# A nanobody against a putative transcriptional regulator from Staphylococcaceae

The nanobody covered a surface of helices and loops on a putative transcriptional regulator from Staphylococcaceae. The site combined a hydrophobic patch of methionine, leucine, isoleucine and aromatic side chains with a polar stretch near the amino terminus. All structures and binding effects described here came from computation and do not represent laboratory measurements.

Target sequence: MLENDYAKLLIKKRRSLNMTQSEVAIKVGISRTYYTDIENGRSFPSGRTMLKINEVLPIFFIINDANRDYKEA

Starting nanobody: EVQLVESGGGVVQPGRSLRLSCAASGFTIRKSFNSWVRQAPGKGLEWIGDIAHDGGEPYNPSLKSLVTISRDDSTNTLYLQMNSLRAEDTAIYYCAKIGPWRDSYSPLWGKGTLVTVSS

Numbering is sequential along each chain and follows no antibody scheme. At the outset, the nanobody's framework residues V37, L45 and W47 gathered around target L51, while its third hypervariable loop, CDR3, reached target N4, Y6, F44, P45, M50 and F60. Each candidate was made from, and compared with, the incumbent, the best design up to that point.

## 1. S35Y, D50Q and P100N

Together, S35Y, D50Q and P100N were predicted to weaken binding greatly. In the starting nanobody, S35 grazed target G47, D50 hydrogen-bonded to that glycine's backbone, and P100 rested on target F44. The candidate could not be placed reliably, so crowding by the tyrosine is only one possible cause.

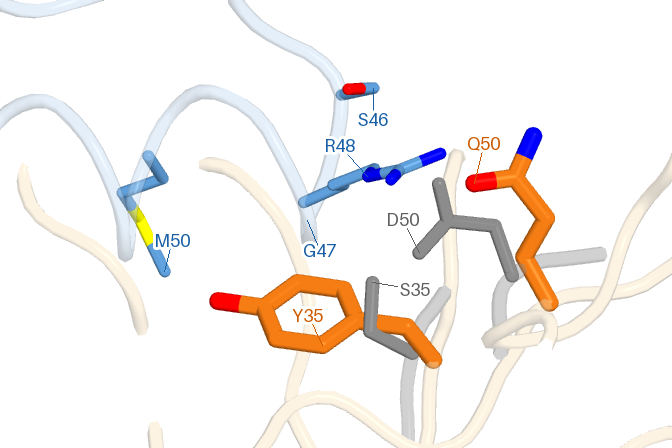
D50Q and S35Y laid onto the incumbent's pose near target S46, G47 and R48, with old side chains gray, new ones orange and target residues blue. Only one of the repeated predictions is pictured each time, with dashes for its possible hydrogen bonds; the description keeps to bonds found in a majority of the models.

## 2. S35D and S106R

The pair S35D and S106R was predicted to weaken binding. Binder S106 had only brushed target D5 and Y6, whereas arginine formed a salt bridge with D5; position 35 stayed marginal. However, the nanobody shifted, losing its hydrogen bond to target G47 and the packing of its F33 and W109 on target S46 and M50. Those losses apparently outweighed the new charge pair.

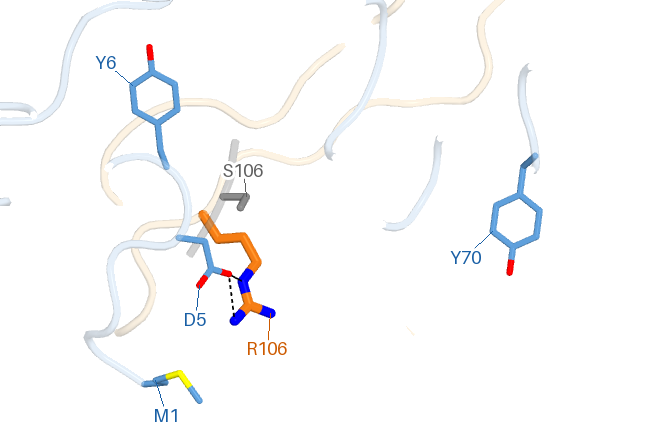
S106R beside target D5 and Y6.

## 3. S104R and S106F

S104R with S106F was predicted to weaken binding sharply. Binder S104 had lain against target N4, and S106 near target D5. No dependable pose emerged, perhaps because large side chains fitted poorly where these small serines had been.

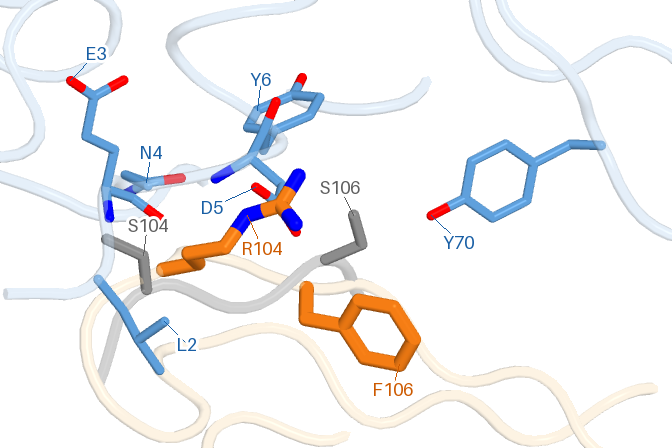
S106F and S104R overlaid on the incumbent's pose near target N4, D5 and Y6.

## 4. D50T and S104T

A large weakening of binding was predicted for D50T and S104T. Threonine removed the CDR2 carboxylate that had bonded to the backbone of target G47, and it added a branch beside target N4. With the pose unresolved, neither change could be singled out.

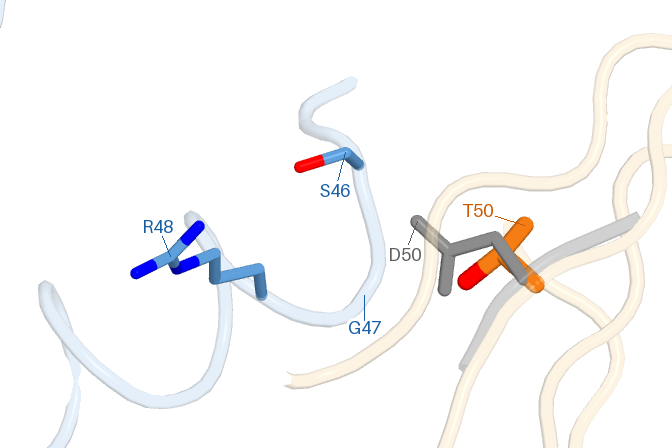
D50T on the incumbent's pose beside target S46, G47 and R48.

## 5. F33L, S35M and P107D

Combining F33L, S35M and P107D was predicted to weaken binding severely. Binder F33 had covered target S46, and binder P107 had nestled among target Y6, M50 and F60. Burying aspartate in such nonpolar surroundings would probably be costly, although no trustworthy pose was available to show it.

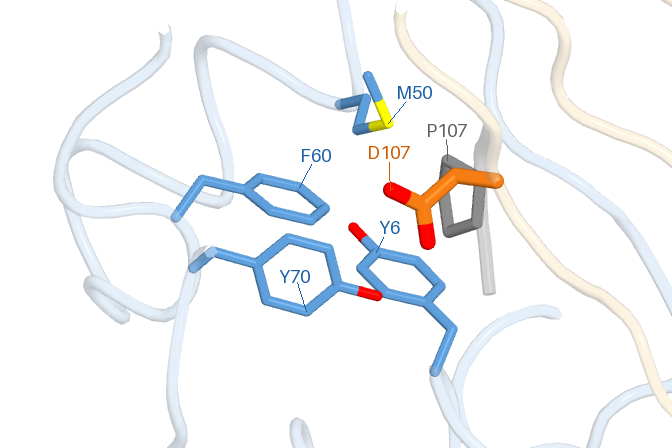
P107D superimposed on the incumbent's pose among target Y6, M50 and F60.

## 6. D50S, W101Y and Y105R

The substitutions D50S, W101Y and Y105R were predicted to weaken binding greatly, and they left the pose uncertain. Serine may have been too short to reach target G47, while tyrosine offered target F44 a smaller ring than tryptophan had. Binder Y105 had scarcely touched target D5.

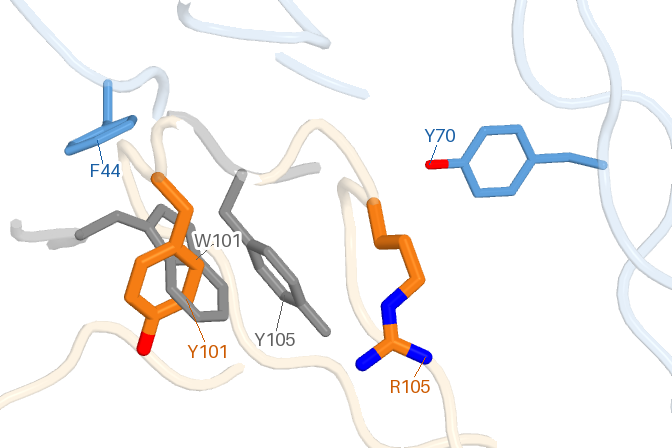
W101Y and Y105R on the incumbent's pose, with target F44 and Y70.

## 7. P100Y and S104R

With P100Y and S104R, binding was predicted to weaken markedly. Compact residues facing target F44 and N4 became bulky ones, and CDR3 lost a proline's backbone restraint. Either effect might explain why no convincing pose was found.

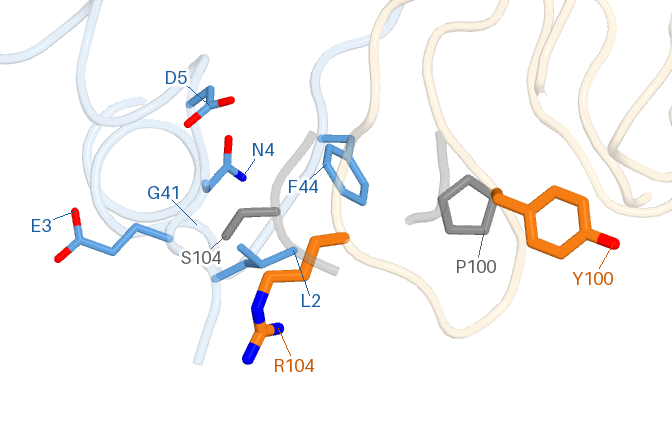
S104R and P100Y overlaid on the incumbent's pose near target N4 and F44.

## 8. D103E and S104W

D103E and S104W were predicted to weaken binding by a wide margin. Binder D103 had no lasting target contact, which casts some suspicion on the large indole introduced beside target N4. The candidate's placement was too uncertain to confirm this.

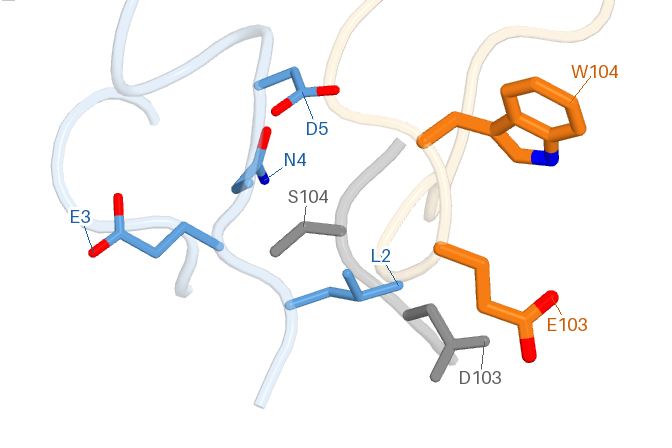
S104W and D103E on the incumbent's pose beside target E3, N4 and D5.

## 9. F33N and G99L

For F33N and G99L, the prediction was a steep weakening of binding, with no settled pose. Asparagine removed the ring that had rested on target S46. Binder G99 had only skimmed target F44, but its backbone freedom may have helped shape CDR3.

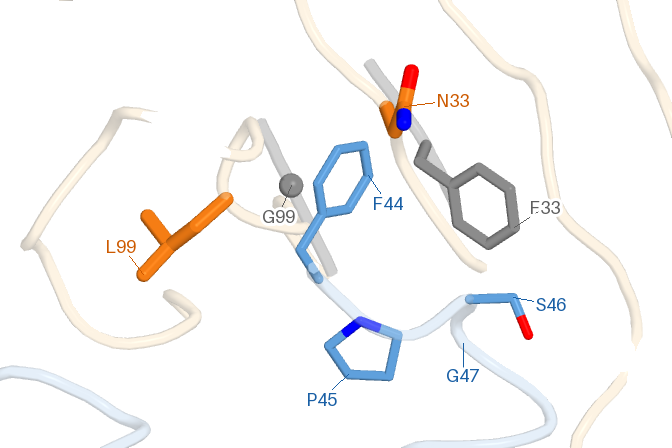
F33N and G99L near target F44, P45 and S46.

## 10. I98L and P107V

I98L and P107V were predicted to strengthen binding, and this candidate became the incumbent. Leucine kept contact with target M50 but left P45; valine kept target M50 and F60 but left Y6. As the nanobody shifted, its W101 came away from target F44, and its Y105 gained a backbone-to-backbone hydrogen bond with target Y6. The pair plausibly let CDR3 settle against the target's main chain while keeping the hydrophobic patch covered.

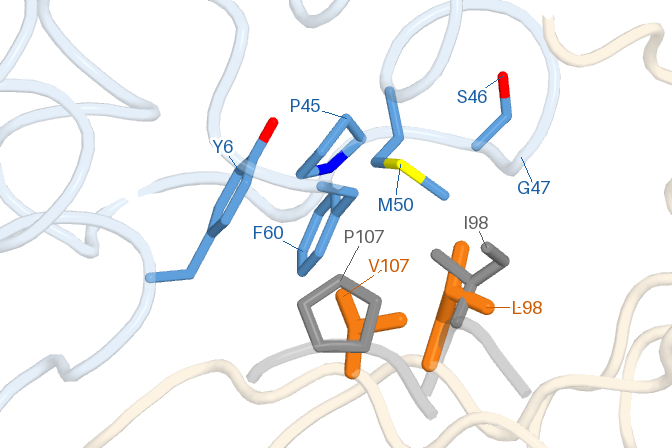
P107V and I98L with target Y6, P45, M50 and F60.

## 11. L98F, P100G and V107A

Introducing L98F, P100G and V107A was predicted to weaken binding greatly. The changes added bulk at target M50, removed the proline ring from target F44, and trimmed the side chain on target M50 and F60. No reliable pose remained, suggesting that shape mattered as well as hydrophobicity.

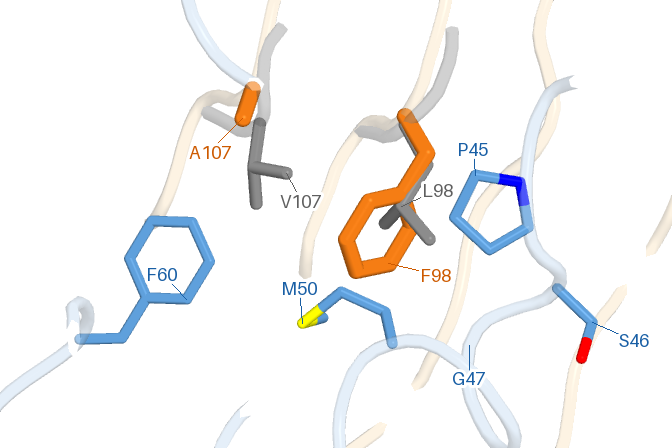
L98F and V107A laid onto the incumbent's pose near target M50 and F60.

## 12. R30S, W101H and Y105V

The set R30S, W101H and Y105V was predicted to strengthen binding and was carried forward in the new incumbent. Where tryptophan had lacked a steady partner, the smaller, polar histidine hydrogen-bonded to target E3. Valine preserved the main-chain bond with target Y6 and the packing on Y6 and F44, exchanging contacts with target P45 for one with G41.

Binder L98 regained target P45, and binder S104 bonded to target D5. Position 30 stayed out of contact, so the CDR3 changes seem the likelier contributors, though neither was tested alone.

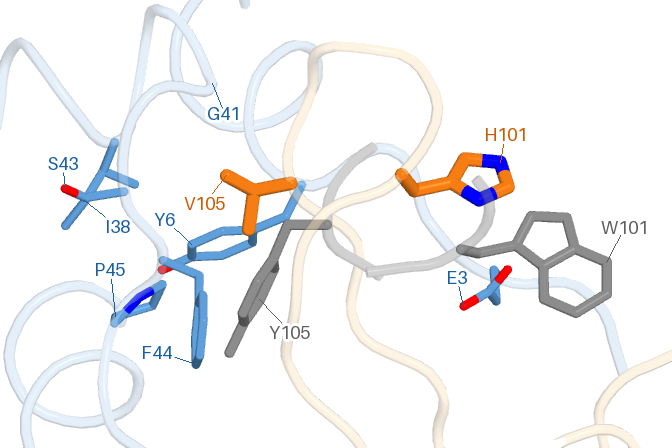
Y105V and W101H with target E3, Y6, G41 and F44.

## 13. P100A, S106G and V107D

Binding was predicted to weaken sharply with P100A, S106G and V107D. In the incumbent, P100 met target F44, S106 hydrogen-bonded to target E3, and V107 paired its backbone with target N4 while contacting target Y6, M50 and F60. Losing the hydroxyl and placing a charge in that nonpolar patch could both explain the absence of a credible pose.

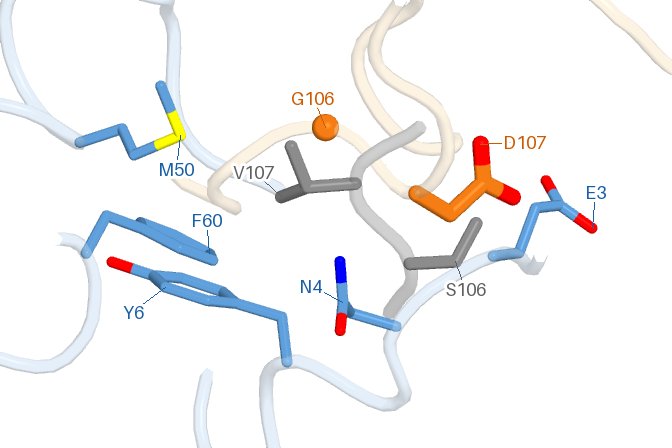
V107D and S106G on the incumbent's pose near target E3, N4, Y6, M50 and F60.

## 14. S35F and G99D

S35F plus G99D was predicted to weaken binding severely. The original residues had made only glancing contact with target G47 and F44, respectively, so lost contacts explain little. The pose was indeterminate; these positions may have had little spare room.

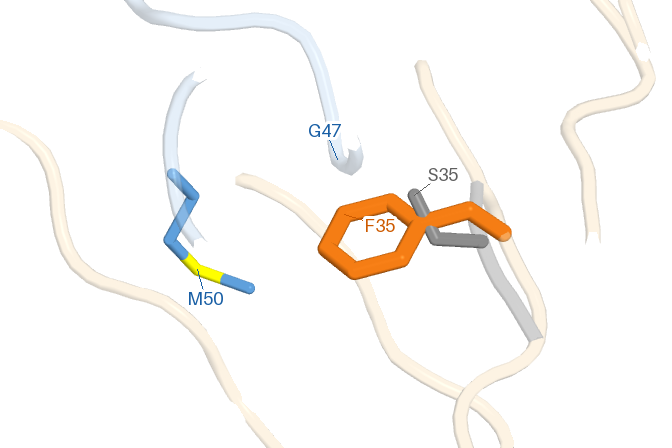
S35F overlaid on the incumbent's pose beside target G47 and M50.

## 15. H101R, D103H and V105N

The candidate bearing H101R, D103H and V105N was predicted to weaken binding. Despite its positive charge, arginine lost the link to target E3, and binder H103 found no partner. Asparagine kept the backbone bond to target Y6 but packed only against F44. The nanobody moved, gaining some packing elsewhere but losing contacts that included its Q39 hydrogen bond to the backbone of target F61.

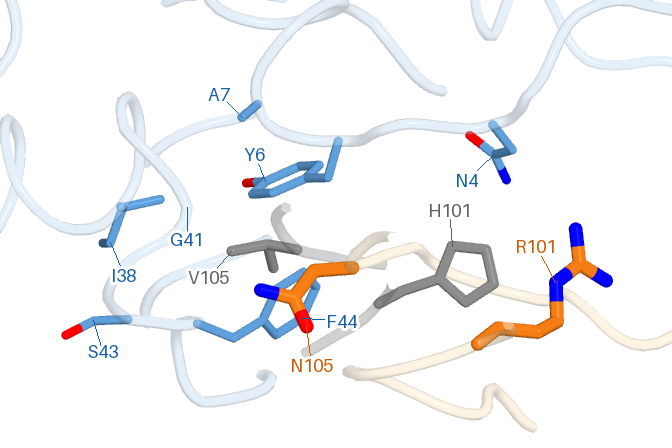
V105N and H101R near target Y6, G41 and F44.

## 16. F33T, S104H and V105Y

F33T, S104H and V105Y were together predicted to weaken binding. Threonine gave up target F44 and S46, histidine touched target D5 without the former hydrogen bond, and tyrosine retained the backbone bond to target Y6 but packed only against F44. Binder R102 gained a salt bridge with target E3, yet binder L98 slipped from target P45 and M50 to S46, and the bond to target F61 disappeared. The charge pair apparently could not compensate.

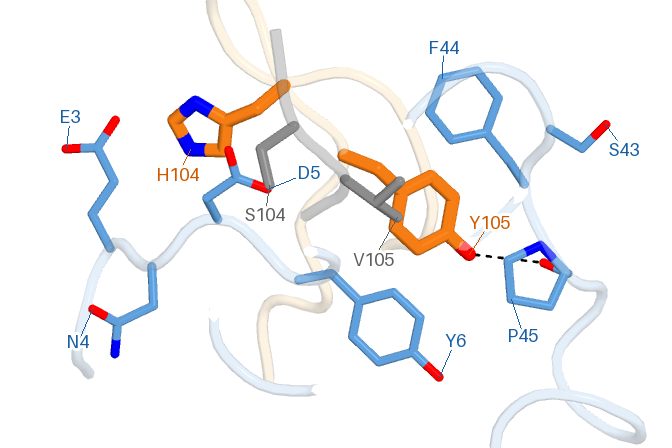
V105Y and S104H with target D5, Y6 and F44.

## 17. S35A, G99K and P100L

S35A, G99K and P100L were predicted to weaken binding greatly. Alanine removed a hydroxyl near target G47, while larger residues replaced the glycine and proline beside target F44. A distorted CDR3 is a plausible cause, but no secure pose was obtained.

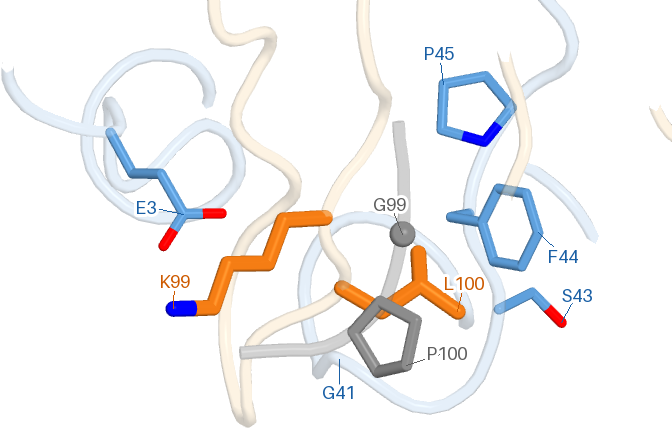
P100L and G99K laid onto the incumbent's pose near target F44 and P45.

## The resulting design

Candidate 12 was the best overall, carrying R30S, I98L, W101H, Y105V and P107V. It was predicted to bind far more strongly than the starting nanobody, with moderate confidence in the modelled interface.

Final sequence: EVQLVESGGGVVQPGRSLRLSCAASGFTISKSFNSWVRQAPGKGLEWIGDIAHDGGEPYNPSLKSLVTISRDDSTNTLYLQMNSLRAEDTAIYYCAKLGPHRDSVSVLWGKGTLVTVSS

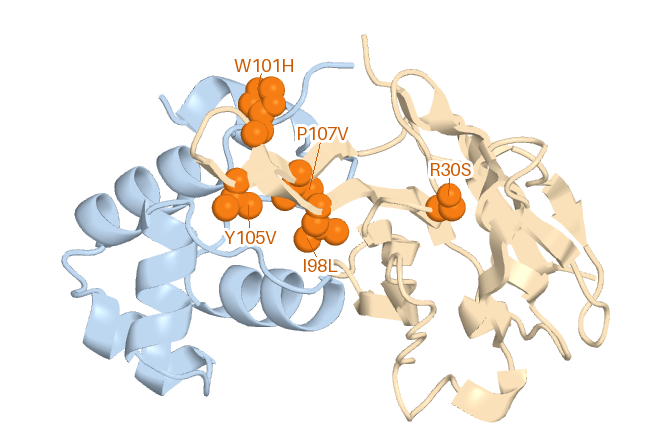
The whole final complex, with the target pale blue, the binder pale orange and side chains that differ from the start as orange spheres.

## What the target wanted from a binder

The predictions favored hydrophobic cover for target M50, L51 and F60, supplied by the binder's framework residues V37, L45, W47 and W109 and by medium-sized aliphatic side chains at 98 and 107. Alongside this, they favored main-chain pairing of binder V105 and V107 with target Y6 and N4. Target E3 took a salt bridge from binder K97, and the compact polar binder residues H101, S104 and S106 supplied hydrogen bonds to target E3 and D5.

Because substitutions always came in groups, rules for single positions remain inferences. The predictions favored keeping the binder's aromatic F33 over target F44 and S46, its D50 carboxylate at target G47, and its G99 and P100 beside target F44. They disfavored bulk at binder positions 35, 104 and 106, aspartate at 107, and salt bridges gained at the expense of existing packing and backbone hydrogen bonds.